A phenylalanine on a loop is the landmark of this site on a bacterial DUF1905 domain-containing protein, lying beside strands that carry tryptophans, more phenylalanines and a few charged residues. All structures and outcomes described here were predicted by a model, and none was measured.

Target sequence: MVVVFDGELWIWAARRADSWTFVSLPVEVSEEIRDLAGGLRRGFGSLRVRVTIGGSTWTTSIFPDRTRGSYVLPVKRAVRNAEALAAGDIATVTVELLDF

Starting minibinder, 63 residues: NMKKKTLKILDILRDFAKEQEAKGPKADKKKTAIVKDILLFIYDNTDDKEIKDQAFYVYLELT

A model of the two together, with the target as the first chain:
Amino acid sequence: MVVVFDGELWIWAARRADSWTFVSLPVEVSEEIRDLAGGLRRGFGSLRVRVTIGGSTWTTSIFPDRTRGSYVLPVKRAVRNAEALAAGDIATVTVELLDF
Amino acid sequence: NMKKKTLKILDILRDFAKEQEAKGPKADKKKTAIVKDILLFIYDNTDDKEIKDQAFYVYLELT
């Protein structure tokens, strides 16, 4: 399954001054992914994905966000620097599910 | 008390994760897999949001 969407980068700040930058997958896409995944889950309910943003392609995981009803995609600093992205920016994201 | 001890353990595991990230391709994959299992165990055995968030954060650093 391959999906393309525009998503806004946002910061999740854990206590102790740690943070991660995420993009949320659209809720409708996330519902399809949950239905497709069935019982197939890794740690934290994650699914393996290949991601493309701009000229960057890498493998990571998406994680369920029960509060938003969506999956969230972590975007590492190296990718953000390479693509000149920061929180608040909108990126065109391609996500390919690897375990289906 | 128990929470403080668990958060100290998570601080140690976070330092491990930072060391592995700095090593790049030279990271210890065996130890990383073990630490990921420990983080999942901690996450699954608490209802405390701060502990859950810290375990998830460290897991992200190792992913």
């Amino acid at each position: 399954m391959v999906v393309v969407f525009d998503g806004e980068l946002w910061i999740w700040a854990a206590r102790r001054a740690d943070s991660w930058t995420f993009v949320s997958l659209p809720v409708e896409v996330s519902e399809e992914i949950r239905d497709l995944a069935g019982g197939l889950r890794r740690g934290f309910g994650s699914l393996r994905v290949r991601v493309t943003i701009g000229g960057s392609t890498w493998t990571t995981s998406i994680f369920p966000d029960r509060t938003r009803g969506s999956y969230v995609l972590p975007v590492k600093r190296a990718v953000r620097n390479a693509e000149a992205l920061a929180a608040g920016d909108i990126a065109t994201v391609t996500v390919e599910l690897l375990d289906f | 008390n128990m929470k403080k001890k668990t958060l100290k353990i998570l601080d140690i595991l976070r330092d491990f994760a930072k060391e592995q990230e700095a090593k790049g391709p030279k990271a210890d994959k065996k130890k990383t897999a073990i630490v990921k299992d420990i983080l999942l165990f901690i996450y699954d055995n608490t209802d405390d949001k701060e502990i859950k968030d810290q375990a998830f954060y460290v897991y992200l650093e190792l992913t």

That loop residue, the target's Phe44, met Leu40 and Tyr43 of the binder's second helix. The third helix lay across the target's Trp12, Trp20, Phe22 and Phe63, while the first formed salt bridges with target Arg16 and Asp18. Each candidate was made from, and compared with, the best design so far, called the baseline.

## Candidate 1: E61D

The predicted effect of E61D, in the third helix, was negative. The binder's Glu61 had only grazed target Trp20, and the shorter aspartate variant could not be placed reliably. So faint a contact does not readily explain the loss.

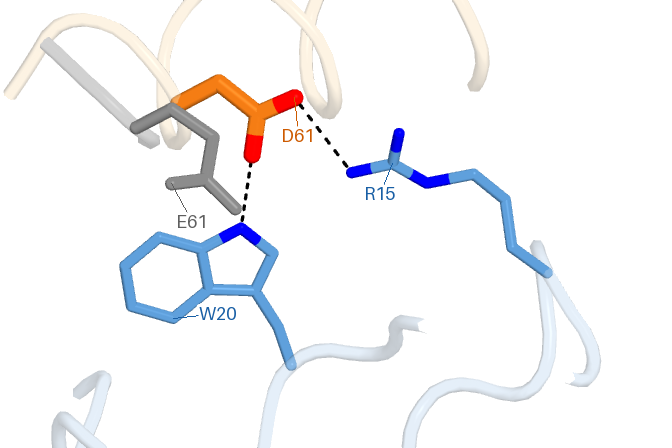
E61D is shown near target Arg15 and Trp20, with the old side chain gray, the new one orange and target residues blue. Dashes in these pictures mark polar contacts in a single prediction; the discussion ignores those that don't recur across predictions.

## Candidate 2: R14Y/F56H

With R14Y/F56H, predicted binding was sharply reduced. The binder's Arg14, in the first helix, had paired with target Asp18, and its Phe56, in the third, had nestled among target Trp12, Phe22, Phe44 and Phe63. No dependable pose emerged. Losing the salt bridge, putting polar histidine among hydrophobic rings, or both could be responsible.

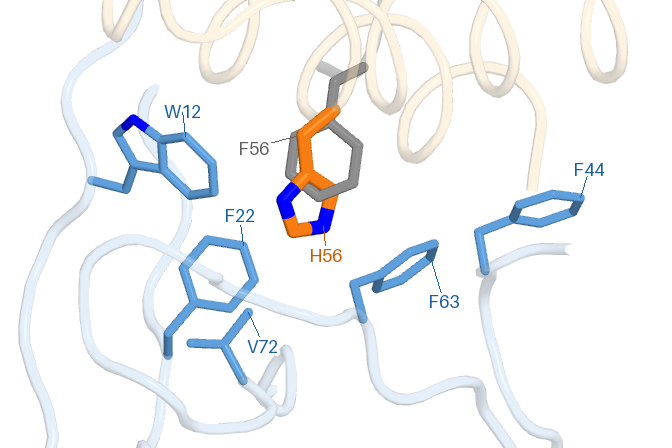
F56H is shown with target Trp12, Phe22, Phe44 and Phe63.

## Candidate 3: L60G

L60G was expected to reduce affinity greatly. The binder's Leu60 had rested against target Trp20, Phe22, Phe63 and Pro74, and without it the model found no convincing arrangement. Glycine probably left this hydrophobic patch uncovered and may also have loosened the third helix.

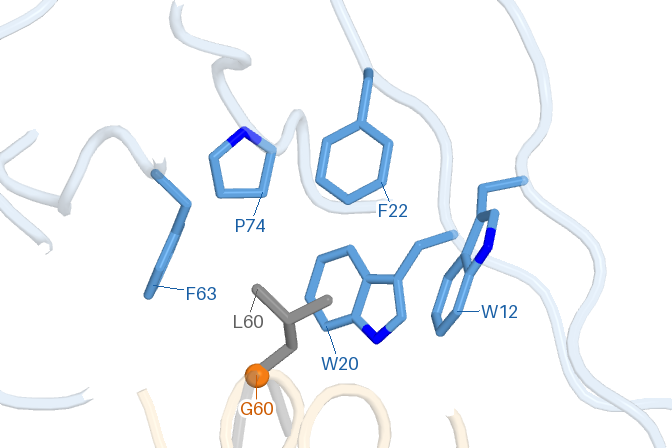
L60G is laid onto the earlier pose beside target Trp20, Phe22, Phe63 and Pro74.

## Candidate 4: Q54M

Q54M improved predicted binding and was carried forward. The binder's Gln54, in the third helix, had hydrogen-bonded to the backbone of target Arg15, whereas methionine lay against Arg15 and Asp18. Even charged residues offer carbon atoms for packing, and that fit was apparently worth more than the hydrogen bond.

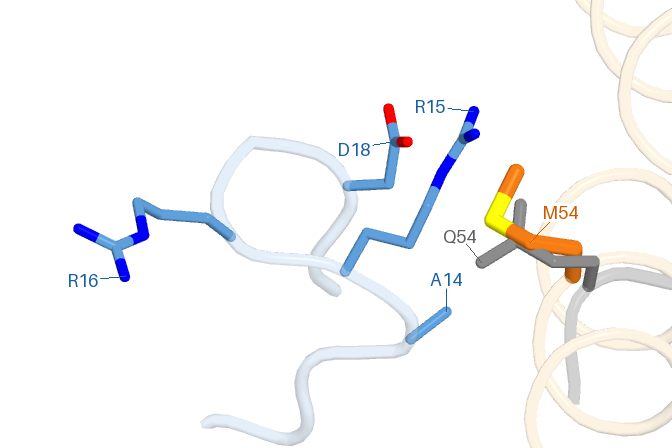
Q54M appears with target Ala14, Arg15, Arg16 and Asp18.

## Candidate 5: E61I

E61I had a positive predicted effect and joined the baseline. In the Met54 design, the binder's Glu61 had leaned on and hydrogen-bonded to target Trp20, which isoleucine merely brushed. However, binder Tyr57 gained a backbone hydrogen bond with Trp20, and binder Thr63 settled against target Ser61 and Phe63. The benefit may therefore have been indirect, through better seating of the helix end.

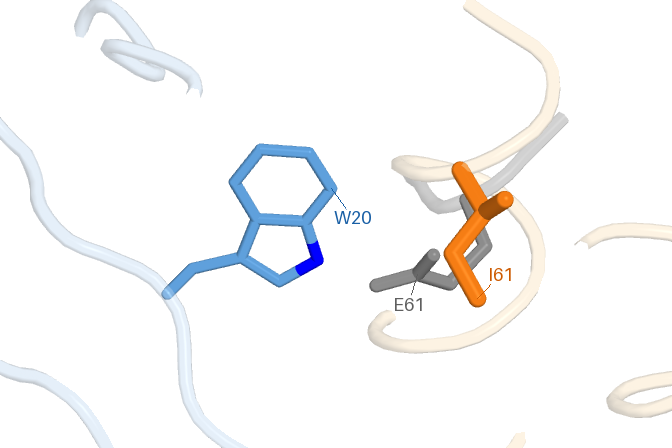
E61I is drawn beside target Trp20.

## Candidate 6: Y57N

Predicted binding fell steeply with Y57N. From the third helix, Tyr57 had spanned target Trp12, Ala14, Asp18, Ser19 and Trp20. Asparagine touched Trp12 and Ala17 and hydrogen-bonded to Trp20 and the Asp18 backbone, while the first helix rearranged its salt bridges and binder Met54 lost target Arg15. The new polar contacts seemingly could not replace the ring's broad surface.

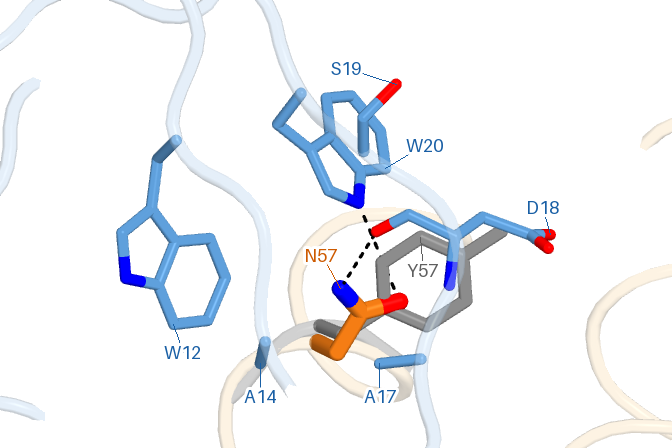
Y57N is shown among target Trp12, Ala14, Ala17, Asp18, Ser19 and Trp20.

## Candidate 7: F56L/L60I

F56L/L60I left predicted binding essentially unchanged, so the baseline stood. The binder's Leu56 kept target Trp12, Phe44 and Phe63 but missed Phe22, and Ile60 retained all of leucine's partners. Binder Tyr59 also reached target Gly43, and binder Ile61 closed onto Trp20. Together these changes were tolerated, presumably because both side chains stayed hydrophobic and fairly bulky.

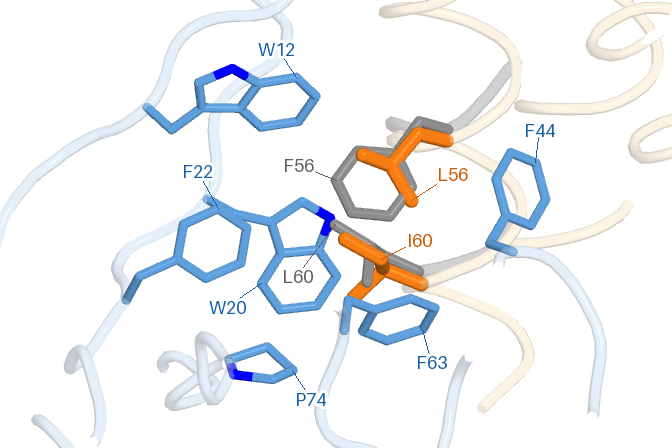
F56L/L60I appears with target Trp12, Trp20, Phe22, Phe44, Phe63 and Pro74.

## Candidate 8: I61F

For I61F, the predicted effect was strongly negative. The binder's Ile61 had only skimmed target Trp20, and the phenylalanine variant gave no trustworthy pose. The larger ring may have been hard to accommodate in this sequence, but there were no contacts to confirm that.

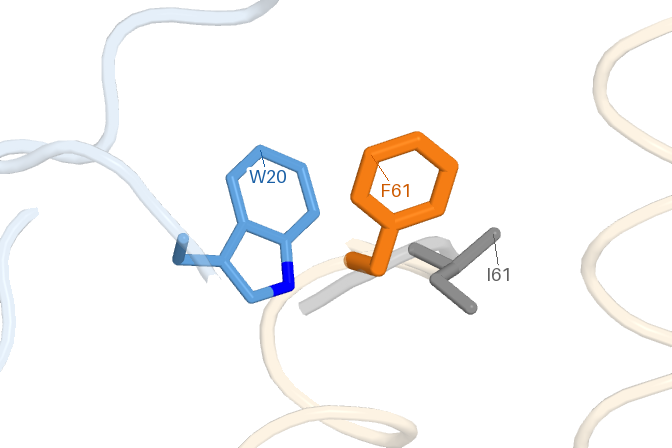
I61F is laid onto the earlier pose next to target Trp20.

## Candidate 9: F56E

F56E was expected to reduce affinity severely. The binder's Phe56 had sat within the cluster of target Trp12, Phe22, Phe44 and Phe63, and with glutamate the binding geometry became uncertain. The likely reason is the cost of stripping water from a carboxylate among aromatic rings that offer no countercharge.

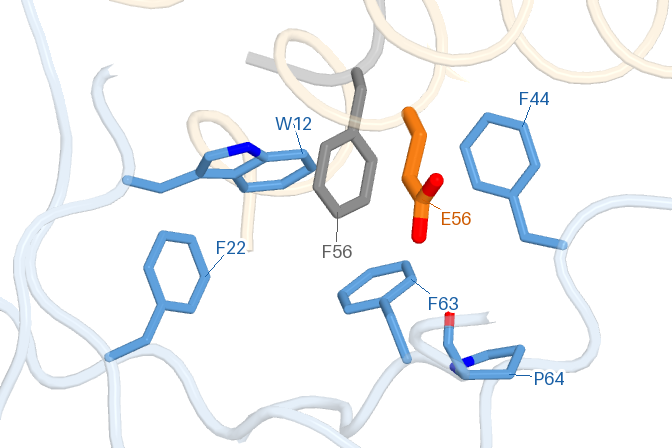
F56E is drawn with target Trp12, Phe22, Phe44 and Phe63.

## Candidate 10: I61F/T63V

I61F/T63V was expected to enhance affinity, and both changes entered the baseline. The binder's Phe61 now rested on target Trp20. At the binder's tail, Val63 kept threonine's contacts with target Ser61 and Phe63 but released Thr60, and binder Tyr57 gained a hydrogen bond to target Asp18. Since I61F alone had fared badly, the ring apparently depended on the nonpolar valine nearby. T63V was not tried by itself.

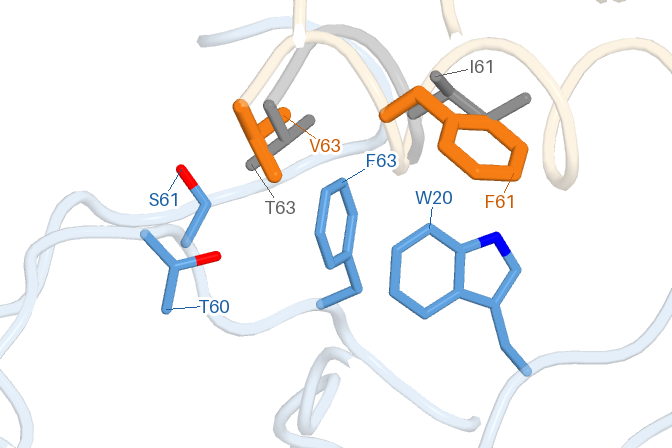
I61F/T63V is shown with target Trp20, Thr60, Ser61 and Phe63.

## Candidate 11: Y59A

Y59A greatly reduced predicted binding. The third helix's Tyr59 had bridged target Phe44 and Phe63, whereas alanine reached only Phe44. A large side chain seemed necessary to cover both the loop and the neighboring strand.

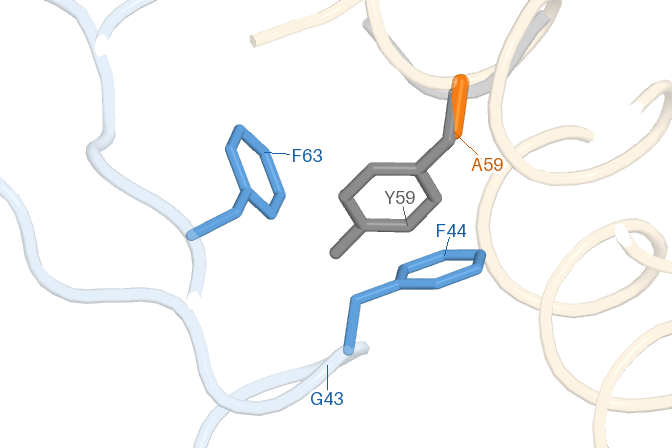
Y59A appears beside target Gly43, Phe44 and Phe63.

## Candidate 12: L40R/L60A

The pair L40R/L60A had a large negative predicted effect. In the second helix, Arg40 scarcely met target Gly43 and Phe44, which leucine had covered. Binder Ala60 kept target Phe22 and Phe63 but lost Trp20 and Pro74. The whole binder shifted, and its Glu50 and Asp53 lost their packing. Both changes plausibly weakened hydrophobic contact, though their shares could not be separated.

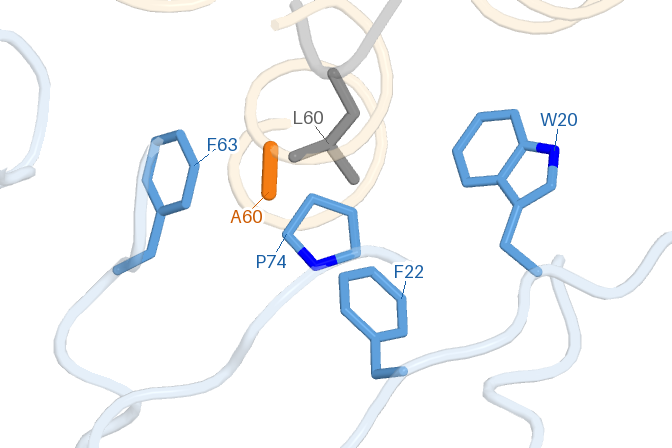
L60A is shown with target Trp20, Phe22, Phe63 and Pro74.

## Candidate 13: R14K/Y57Q

After R14K/Y57Q, predicted binding was much reduced. The binder's Lys14 preserved the salt bridge to target Asp18, but Gln57 touched only target Trp12, Ala17 and Trp20, without tyrosine's hydrogen bonds. Binder Met54 lost target Arg15 and Asp18, and new salt bridges from the first helix did not compensate. The Y57N result suggests the missing ring mattered, although lysine may have contributed.

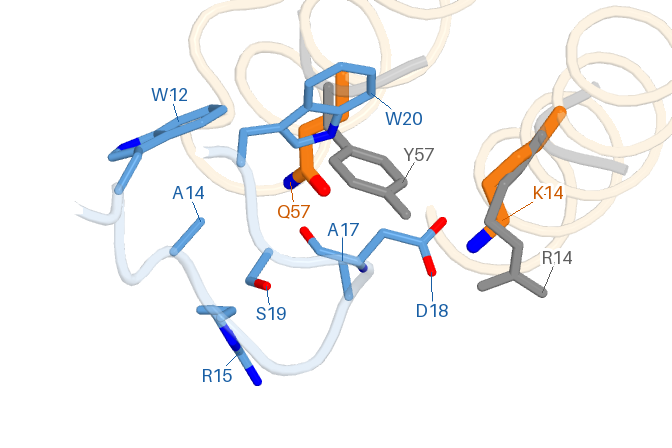
R14K/Y57Q is drawn with target Trp12, Arg15, Ala17, Asp18 and Trp20.

## Candidate 14: L60F

A large drop in affinity was expected from L60F. The binder's Phe60 kept all of leucine's partners and added target Trp12, but binder Phe56 lost target Phe22. That contact had also vanished harmlessly in F56L/L60I, so general crowding by the larger ring is a likelier explanation.

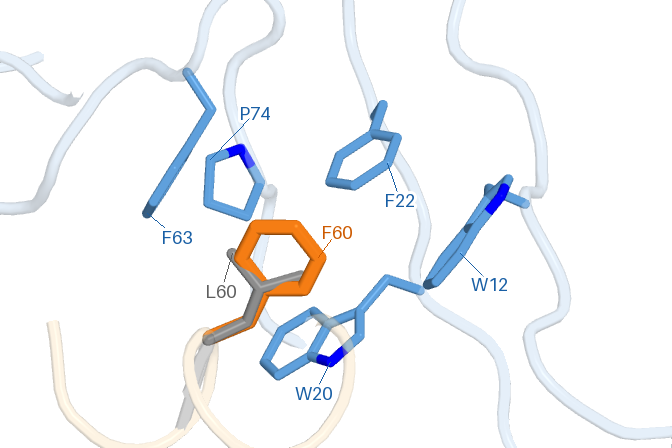
L60F appears among target Trp12, Trp20, Phe22, Phe63 and Pro74.

## Candidate 15: D53I

The predicted effect of D53I was strongly negative. The third helix's Asp53 had lain against target Trp12 and Ala14. Isoleucine held only Trp12, and binder Met54 lost target Asp18. Its branched shape may have fitted poorly here, despite being more hydrophobic.

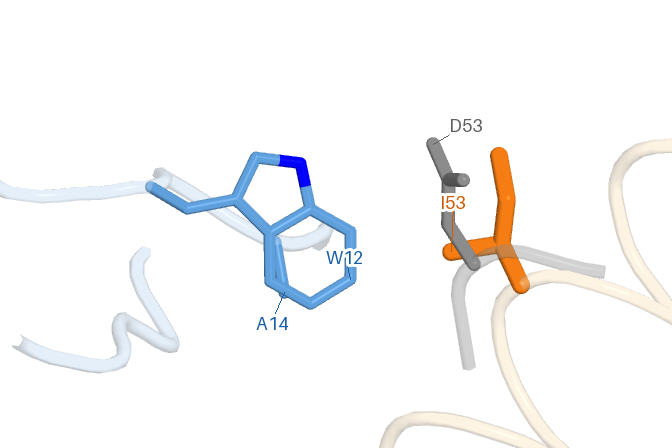
D53I is shown beside target Trp12 and Ala14.

## Candidate 16: E50P

With E50P, predicted binding stayed about the same, and the change was not kept. The binder's Glu50 had leaned on target Arg15, while proline made no lasting contact. That interaction seemed dispensable, and proline is often tolerated near the start of a helix, as here in the third.

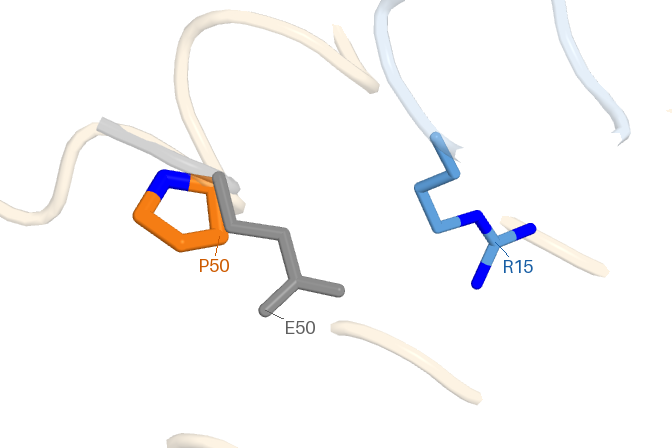
E50P is drawn next to target Arg15.

## What the predictions favored

The best design was candidate 10, carrying Q54M/E61F/T63V relative to the start. Its predicted binding was greatly improved, and its interface was modelled with confidence.

Final sequence: NMKKKTLKILDILRDFAKEQEAKGPKADKKKTAIVKDILLFIYDNTDDKEIKDMAFYVYLFLV

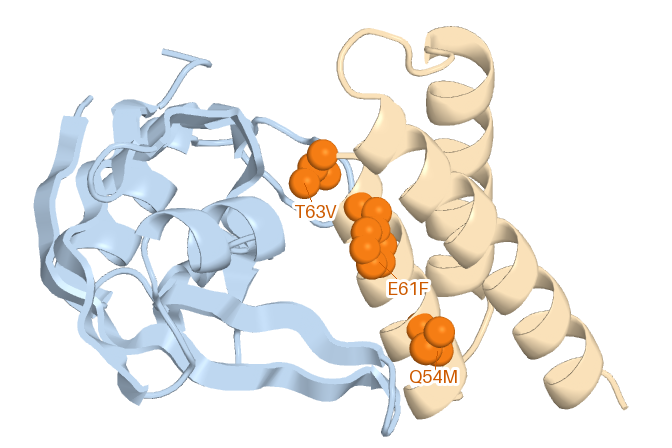
The final complex is shown with the target pale blue, the binder pale orange and the side chains that differ from the start as orange spheres.

The predictions favored a third helix that covered the target's aromatic patch with well-fitted, largely hydrophobic side chains. Binder positions 56, 57, 59 and 60 carried the interface: phenylalanine at 56, tyrosine at 57 across target Trp12 and Trp20, tyrosine at 59 against target Phe44 and Phe63, and leucine at 60. Leucine at 56 together with isoleucine at 60 served about as well.

Around that core, the predictions preferred the binder's Met54, Asp53 over isoleucine, and Phe61 when accompanied by Val63. The best design also kept Leu40 and Tyr43 on the target's loop and Arg14 paired with target Asp18, though none was tested in isolation. The predictions argued against a negative charge at 56, smaller polar residues at 57, alanine at 59, and either removing the side chain at 60 or enlarging it to a ring.